Our target is a protein annotated as a bacterial hemoglobin, from Colletotrichum, or possibly one domain of it. The site combines an exposed helical surface, a polar loop and a pocket lined mostly with hydrophobic side chains.

The target's sequence: MAAEAADASVAHDSHPSPASARHEIEAVSAEKMAIIHATAPLLKENAMTITMSFYHSMKDVYPELVAKFARQPRQLSTAILAYCQLLDDPPKLMRGVERIAQIHVDAEITPDLYRLVGAGFVEAVGKVLGDEATDEVLGAWDDAFRVLSDVLIAREKQIYAQAQVTKSVGEN

Our starting minibinder, 64 residues long: SPDPYIYTDEKRLEHIAFLEREIARLKAAGNPENADYIKFLEEVLADAKANPGPQKKPPFFLLP

Predicted starting complex, target first:
């Protein structure tokens, strides 16, 4: 079990279980992906404003995050835009996911933070884009971020599980 | 390395310029609903001016 680490990431299912597990993460519909690609340039034009609106919404819920990142020119929204657009290109998505998941594990990112970031991002898009952020547009980005989050959480769980096996073996 | 994420003054000055433009735009629009947001941006701007680079950029969500 623990001896076979290298192939598990991509081989067949990373969740070996009954037939119900073959539907573990639903893809974003082609209709919603078309909306993602069509609206990404508009969000990109507004990426810094969306990011600052996001940090403003988080200031009471996660003040340490805001204190550290809102002062620096980090464009969280640009990252979200890039990875959500890759949801219909799994090989390219997974190369980015591997690197990001390791960073998130090192930083002890939790699944609850994904929920907070997703809600804050969609809210910020709505506030910044106004009438252009229709329910259809917001719904597409919400779904895309949820799927991206599920992919990252799944990979991070694998990384955490491997780290525990390595510790057990190393302490022999 | 101990400091893998160095925040340059060039990036800081770009952020300051953005914040100054955004605050000016919001004030010119005159929407009182933006008062708290403008105050937030002014606090971020003051902090960016007070903390010259180079500085650490800690790792964060989705940002390698």
């Amino acid at each position: 079990m623990a001896a076979e680490a290298a192939d598990a990431s991509v081989a067949h299912d990373s969740h070996p279980s009954p037939a119900s597990a073959r539907h573990e993460i639903e893809a974003v519909s082609a209709e919603k992906m078309a909306i993602i690609h069509a609206t990404a340039p508009l969000l990109k034009e507004n990426a810094m404003t969306i990011t600052m609106s996001f940090y403003h919404s988080m200031k009471d819920v996660y003040p340490e995050l805001v204190a550290k990142f809102a002062r620096q020119p980090r464009q969280l929204s640009t990252a979200i835009l890039a990875y959500c657009q890759l949801l219909d290109d799994p090989p390219k998505l997974m190369r980015g996911v591997e690197r990001i998941a390791q960073i998130h594990v090192d930083a002890e990112i939790t699944p609850d933070l994904y929920r907070l970031v997703g809600a804050g991002f969609v809210e910020a898009v709505g506030k910044v884009l106004g009438d252009e952020a229709t329910d259809e547009v917001l719904g597409a980005w919400d779904d895309a971020f949820r799927v991206l989050s599920d992919v990252l959480i799944a990979r991070e769980k694998q990384i955490y599980a491997q780290a525990q096996v390595t510790k057990s073996v190393g302490e022999n | 390395s101990p400091d893998p994420y160095i925040y340059t003054d060039e990036k800081r000055l770009e952020h300051i310029a953005f914040l100054e433009r955004e605050i000016a735009r919001l004030k010119a629009a005159g929407n009182p609903e933006n008062a708290d947001y403008i105050k937030f941006l002014e606090e971020v701007l003051a902090d960016a001016k007070a903390n010259p680079g180079p500085q650490k950029k800690p790792p964060f969500f989705l940002l390698p």

The binder's two helices lie against the target around Met52, His56 and Arg71, while its tail reaches into the pocket near target His104. Every structure and every change in binding here comes from computation, and none was measured at the bench.

## Candidate 1

Does L19F+L62I improve predicted binding to the target? No, it makes it far worse. Binder Leu62 lay against target Ile80 and His104, while binder Leu19 only grazed target Met52. Isoleucine branches nearer the backbone and may fit the pocket poorly, but this candidate cannot be placed reliably, so neither mutation can be singled out.

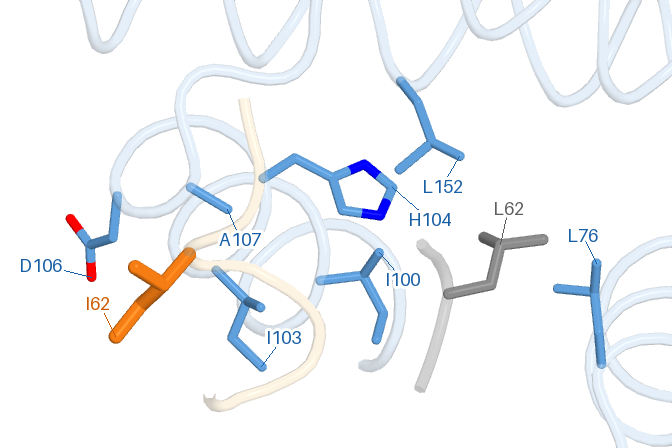
L62I, with the variant laid onto the earlier pose, shows the old side chain in gray, the new in orange, and target residues including Ile100 and His104 in blue. Each close-up shows one of several predicted models, with close polar atoms joined by dashes; the text counts only contacts that most of the models share.

## Candidate 2

If we introduce E22K+V44T, should we expect the binder to improve? No, expect a steep decline, with no dependable binding arrangement. Binder Val44 rested on target Met52 and Ala70, a nonpolar patch that may suit threonine's hydroxyl badly. The charge reversal near target Thr49 could also contribute.

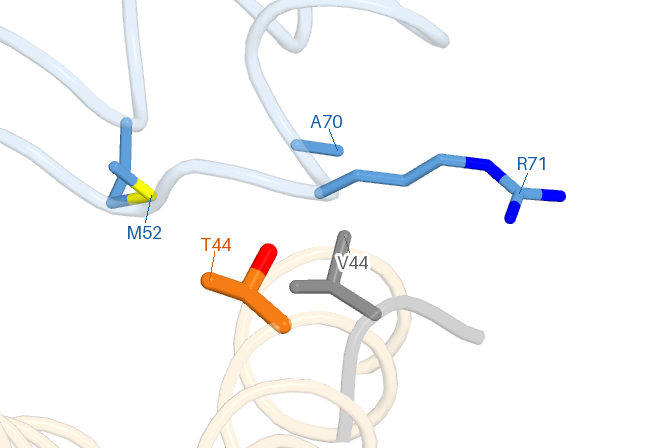
V44T is shown with target Met52, Ala70 and Arg71.

## Candidate 3

Can you tell me whether Y37W+A48L is predicted to make a weaker binder? Yes, a much weaker one. Binder Tyr37 covered target Met52, Ser53 and His56, whereas the larger tryptophan meets Tyr55, His56 and Lys59. Binder Leu48 finds no lasting partner. The whole binder shifts, perhaps to accommodate the added bulk, and its Asp36 loses a hydrogen bond to target His56.

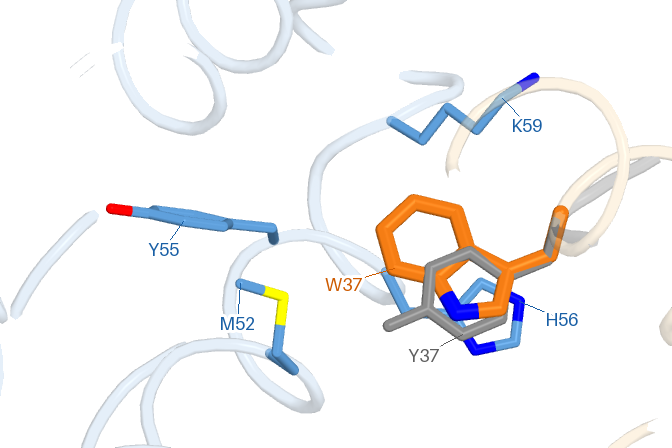
Y37W appears beside target Met52, Tyr55, His56 and Lys59, with the old binder laid onto the new pose.

## Candidate 4

Does Y7K+L62F improve modelled binding? No, it makes it worse. Binder Phe62 keeps the backbone hydrogen bond to target His104 and reaches further pocket residues, including Tyr114, Phe145 and Leu152. But lysine gives up binder Tyr7's contact with target Gln72 and Pro73, which may outweigh a fuller pocket.

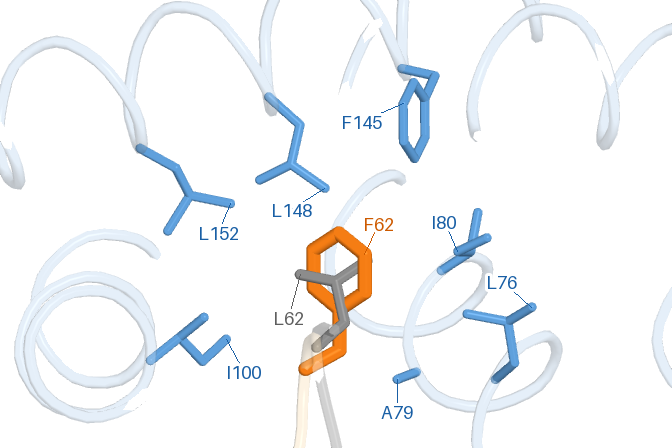
L62F is shown among target Ile80, Ile100, Phe145 and Leu152.

## Candidate 5

Should we expect an improvement from F18I+F40Q? No, expect a large decline. Binder Phe18 covered target Met48 and Thr49, and binder Phe40 sat among target Met52, Tyr55, His56 and Val66. Without these rings no convincing complex forms, plausibly because both helices lose broad hydrophobic surfaces.

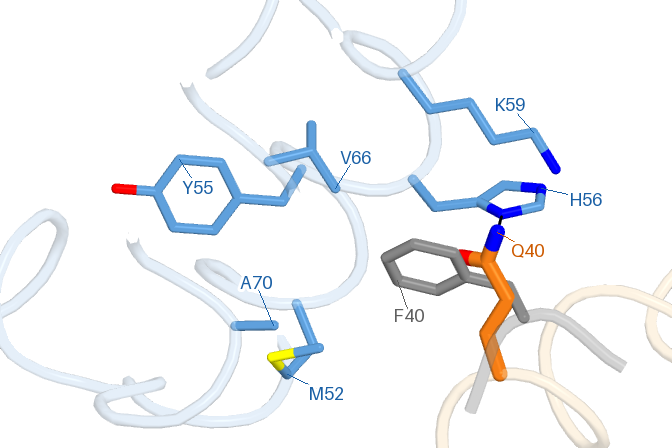
F40Q is shown with target Met52, Tyr55, His56 and Val66.

## Candidate 6

Would you say F18Q+F40H weakens predicted binding? Yes, greatly, and again the binder's placement is uncertain. Histidine retains a ring at binder position 40, but both replacements are more polar than phenylalanine and probably make poorer partners for target Met48, Met52 and Val66.

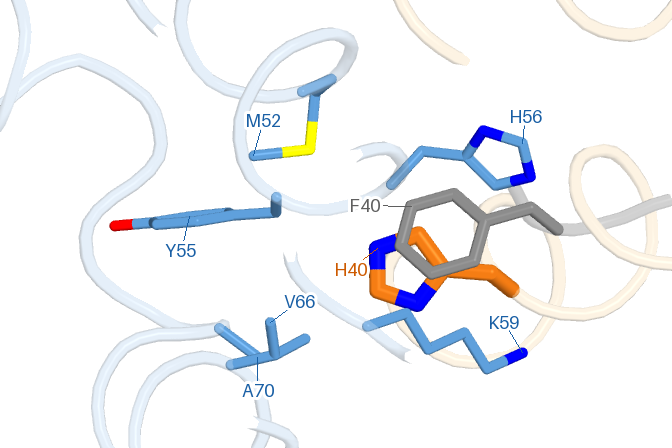
F40H is shown with target Met52, Tyr55, His56 and Val66.

## Candidate 7

Does Y37R+F61T improve computed binding? No, it is far worse, leaving no trustworthy contacts to inspect. Binder Phe61 occupied the pocket beside target His104, Ile109, Tyr114, Val117 and Phe145, a space threonine is probably too small to fill. Arginine meanwhile replaces the binder's ring over target Met52 with a flexible, charged chain.

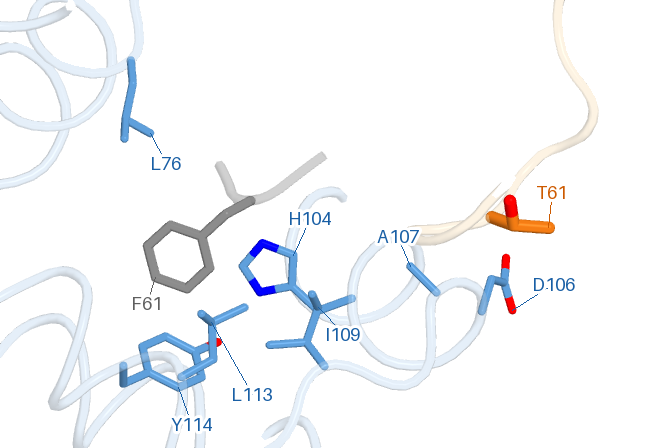
F61T appears near target His104, Ile109 and Tyr114, with the variant laid onto the earlier pose.

## Candidate 8

If we make F40M+L63V, should we expect a better binder? No, expect a decline. Binder Met40 still meets target Tyr55 and His56 but loses Met52 and Val66, suggesting that the ring's shape matters as well as its hydrophobicity. Binder position 63 makes only glancing contact either way. The starting sequence remains the best design so far.

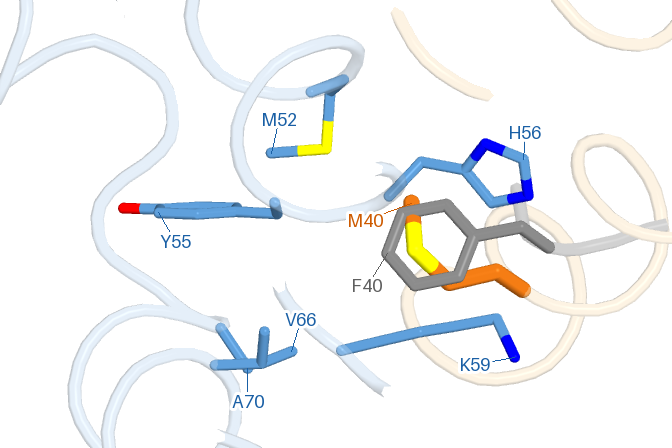
F40M is shown with target Met52, Tyr55, His56 and Val66.

## Candidate 9

Can you tell me whether A48S+P59K weakens predicted binding? It strengthens it, in fact. Binder Ser48 only brushes target Arg71, as alanine did. Binder Lys59 trades proline's light touch on target Ile103 for one on Asp106. Opposite charges might help, but these faint contacts do not explain the gain. Both mutations carry forward.

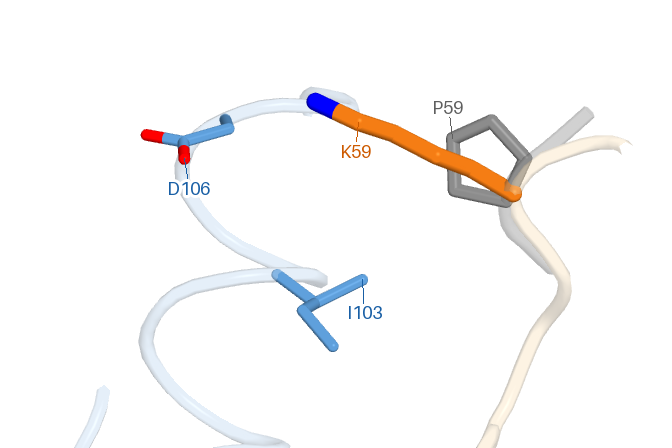
P59K is shown with target Ile103 and Asp106.

## Candidate 10

Does F18L+F61W improve predicted binding over the best design so far? No, it makes it much worse. Binder Phe18 covered target Met48, Thr49 and Met52, while leucine scarcely reaches Met48. Binder Trp61, perhaps too bulky for phenylalanine's place in the pocket, rests on target Ile103 instead. The binder shifts, and its His15 loses a hydrogen bond to the backbone of target Ala70.

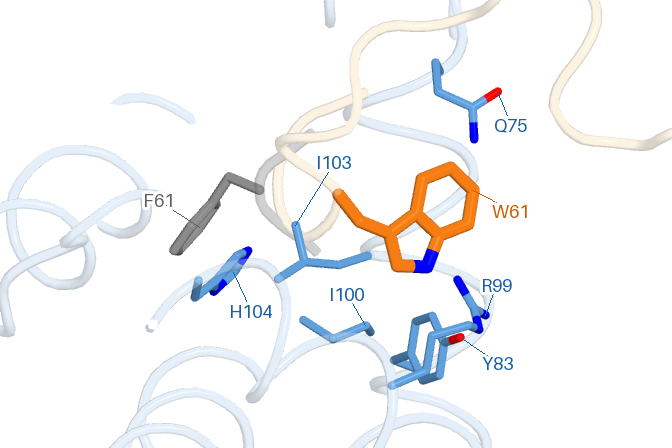
F61W appears near target Ile100, Ile103 and His104, with the old binder laid onto the new pose.

## Candidate 11

If we introduce D36N+P58Q, should we expect improvement? No, expect no meaningful change. Binder Gln58 has the backbone NH that proline lacks, and its backbone now hydrogen-bonds to target Gln72 and Arg74. Binder Asn36, however, loses aspartate's hydrogen bond to target His56. The effects may cancel, and neither mutation is kept.

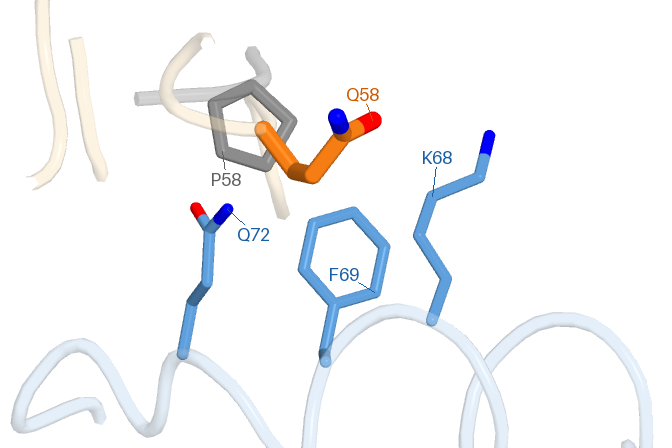
P58Q is shown with target Lys68, Phe69 and Gln72.

## Candidate 12

Would you expect Y37A+K59L to make a weaker binder? Yes, a far weaker one is predicted. Binder Ala37 abandons target Met52 and Ser53 and hardly reaches His56, presumably being too short. Binder Leu59 settles on target Ile103, but the tail rearranges, and binder Leu62 loses both its packing and its hydrogen bond with target His104.

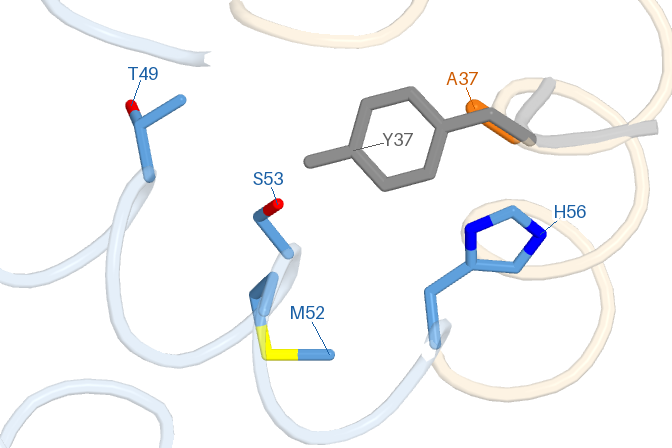
Y37A is shown with target Thr49, Met52, Ser53 and His56.

## Candidate 13

Does Y37F+F60G+L62F improve modelled binding? Yes, and all three mutations carry forward. Binder Phe37 keeps tyrosine's contacts, so the hydroxyl seems dispensable. Binder Gly60 gives up the packing on target Leu65, Phe69 and Leu76, while binder Phe62 adds target Leu76, Tyr114, Phe145 and Leu152 to leucine's contacts.

L62F fared worse when paired with Y7K, so its company matters. Here binder Tyr7 remains, and glycine may give the tail room to settle, though no mutation's share is isolated.

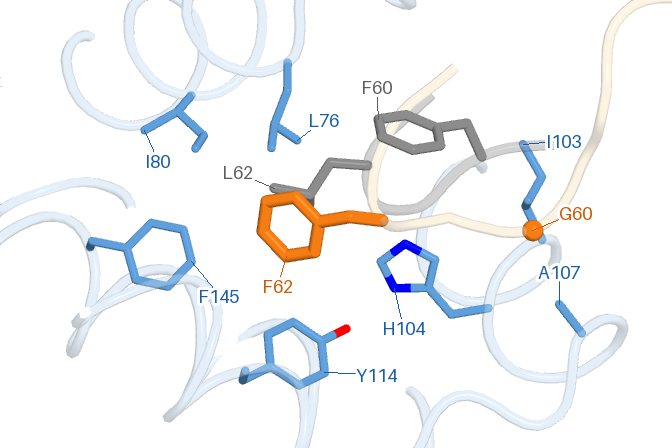
L62F+F60G is shown among target Leu76, Ile80, His104, Tyr114 and Phe145.

## Candidate 14

Should we expect L19A+K59Q to improve the binder? No, expect a sharp decline. Binder Ala19 loses leucine's slight contact with target Met52, and binder position 59 now skims target Ile103 instead of Phe69. Such small differences hardly explain the drop. Binder His15 also loses its hydrogen bond to target Ala70, so the effect may be indirect.

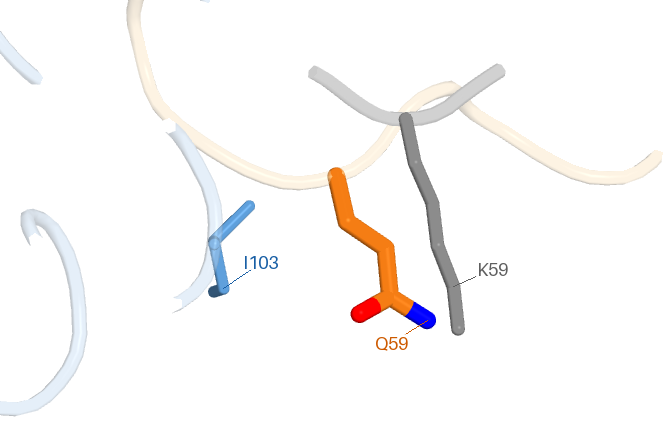
K59Q appears beside target Ile103, with the old binder laid onto the new pose.

## Candidate 15

Can you tell me whether F37T+S48E+N51Q weakens computed binding? Yes, by a lot. Target Arg71 gains a salt bridge from binder Glu48 and hydrogen bonds from binder Gln51. Yet binder Thr37 loses the ring's hold on target Met52 and Ser53, and hydrogen bonds to target Ala70 and Thr49 disappear. The new polar contacts, which must compete with water, apparently cannot make up the loss.

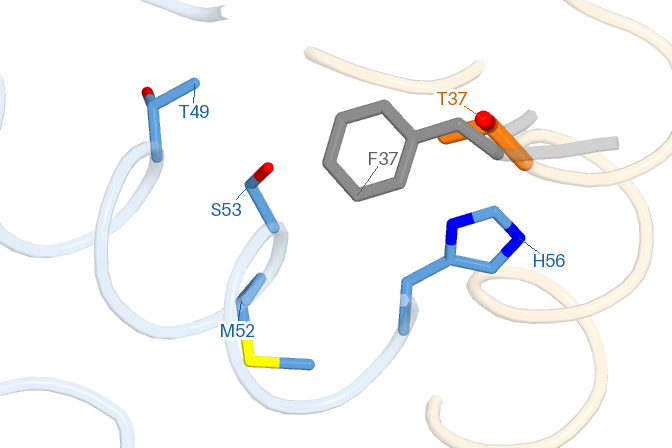
F37T is shown with target Thr49, Met52, Ser53 and His56.

## Candidate 16

Does P58V+L63F improve predicted binding? Yes, and this becomes the best design so far. Binder Leu63 was marginal, but phenylalanine nestles among target Leu76, Ala79, Ile80, Ile100 and Leu152 and takes over the backbone hydrogen bond to His104. Binder Phe62 moves toward target Ile109 and Val117, and binder Phe61 lies on target Leu65 and Phe69.

Binder Val58 adds backbone hydrogen bonds to target Gln72 and Arg74. Glutamine made those in a candidate with no net gain, which hints that filling the pocket matters, without proving it.

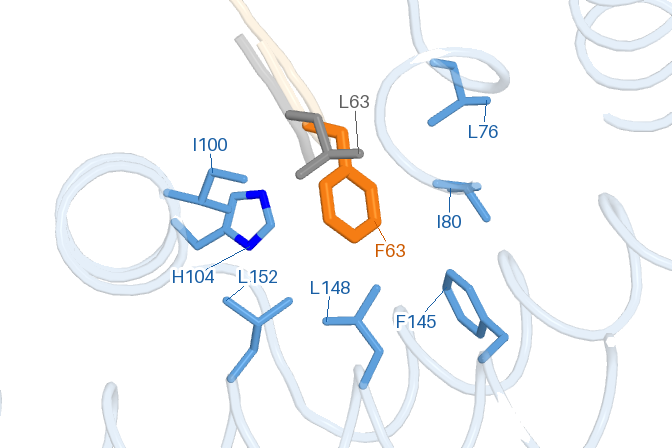
L63F is shown among target Leu76, Ile80, Ile100, His104 and Leu152.

## Candidate 17

If we add E22Q+F37N+F62W, should we expect improvement? No, expect a large decline. Binder Gln22 loses the hydrogen bond to target Thr49, and binder Asn37 retains only target His56 of the ring's partners. Binder Trp62 merely grazes target Ile100 and His104, as though too large for the pocket. Any of the three could contribute.

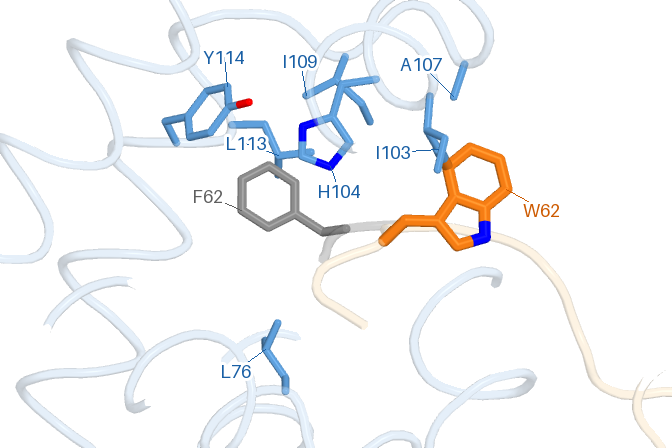
F62W is shown with target His104, Ile109, Leu113 and Tyr114.

## Candidate 18

Would you say K11E+D36S weakens predicted binding? No, it comes out about equivalent. Binder position 11 has no persistent target contact with either charge, and binder Ser36 preserves the hydrogen bond to target His56, which may be all that is needed there. The tail's rings exchange some partners, and neither mutation is kept.

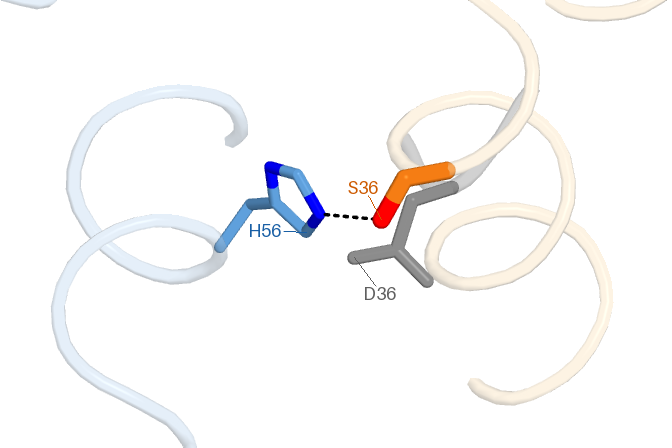
D36S is shown with target His56.

## What does this target want?

The best design overall is candidate 16: SPDPYIYTDEKRLEHIAFLEREIARLKAAGNPENADFIKFLEEVLADSKANPGPQKKVKGFFFP

It carries Y37F+A48S+P58V+P59K+F60G+L62F+L63F and is predicted to bind far better than the start, with a confidently modelled interface.

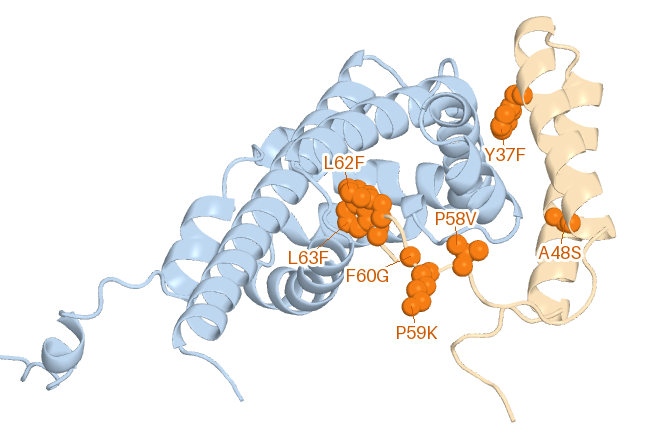
The whole final complex shows the target in pale blue, the binder in pale orange, and the side chains that differ from the start as orange spheres.

Because the mutations always came in groups, the preferences at single positions are inferences. On the binder's helices, the predictions favor phenylalanine at 18 and 40 and phenylalanine or tyrosine at 37, covering the target from Met48 to His56. Binder Leu41 and Val44 complete the nonpolar cover over target Met52. Candidates with smaller or more polar replacements for these rings all fare worse.

Around that patch, the predictions favor keeping binder Tyr7 against target Gln72, binder His15 hydrogen-bonded to the backbone of target Ala70, and binder Leu19 despite its slight contact. Binder Asp47 pairs with target Arg71, while binder position 36 tolerates other small polar side chains.

In the tail, they favor a backbone at 58 that can hydrogen-bond to the target's loop, and phenylalanines at 61, 62 and 63 that spread through the hydrophobic pocket while retaining a backbone hydrogen bond to target His104. They argue against tryptophan at binder positions 37, 61 and 62, and against giving up a well-seated ring in exchange for extra polar contacts at the rim.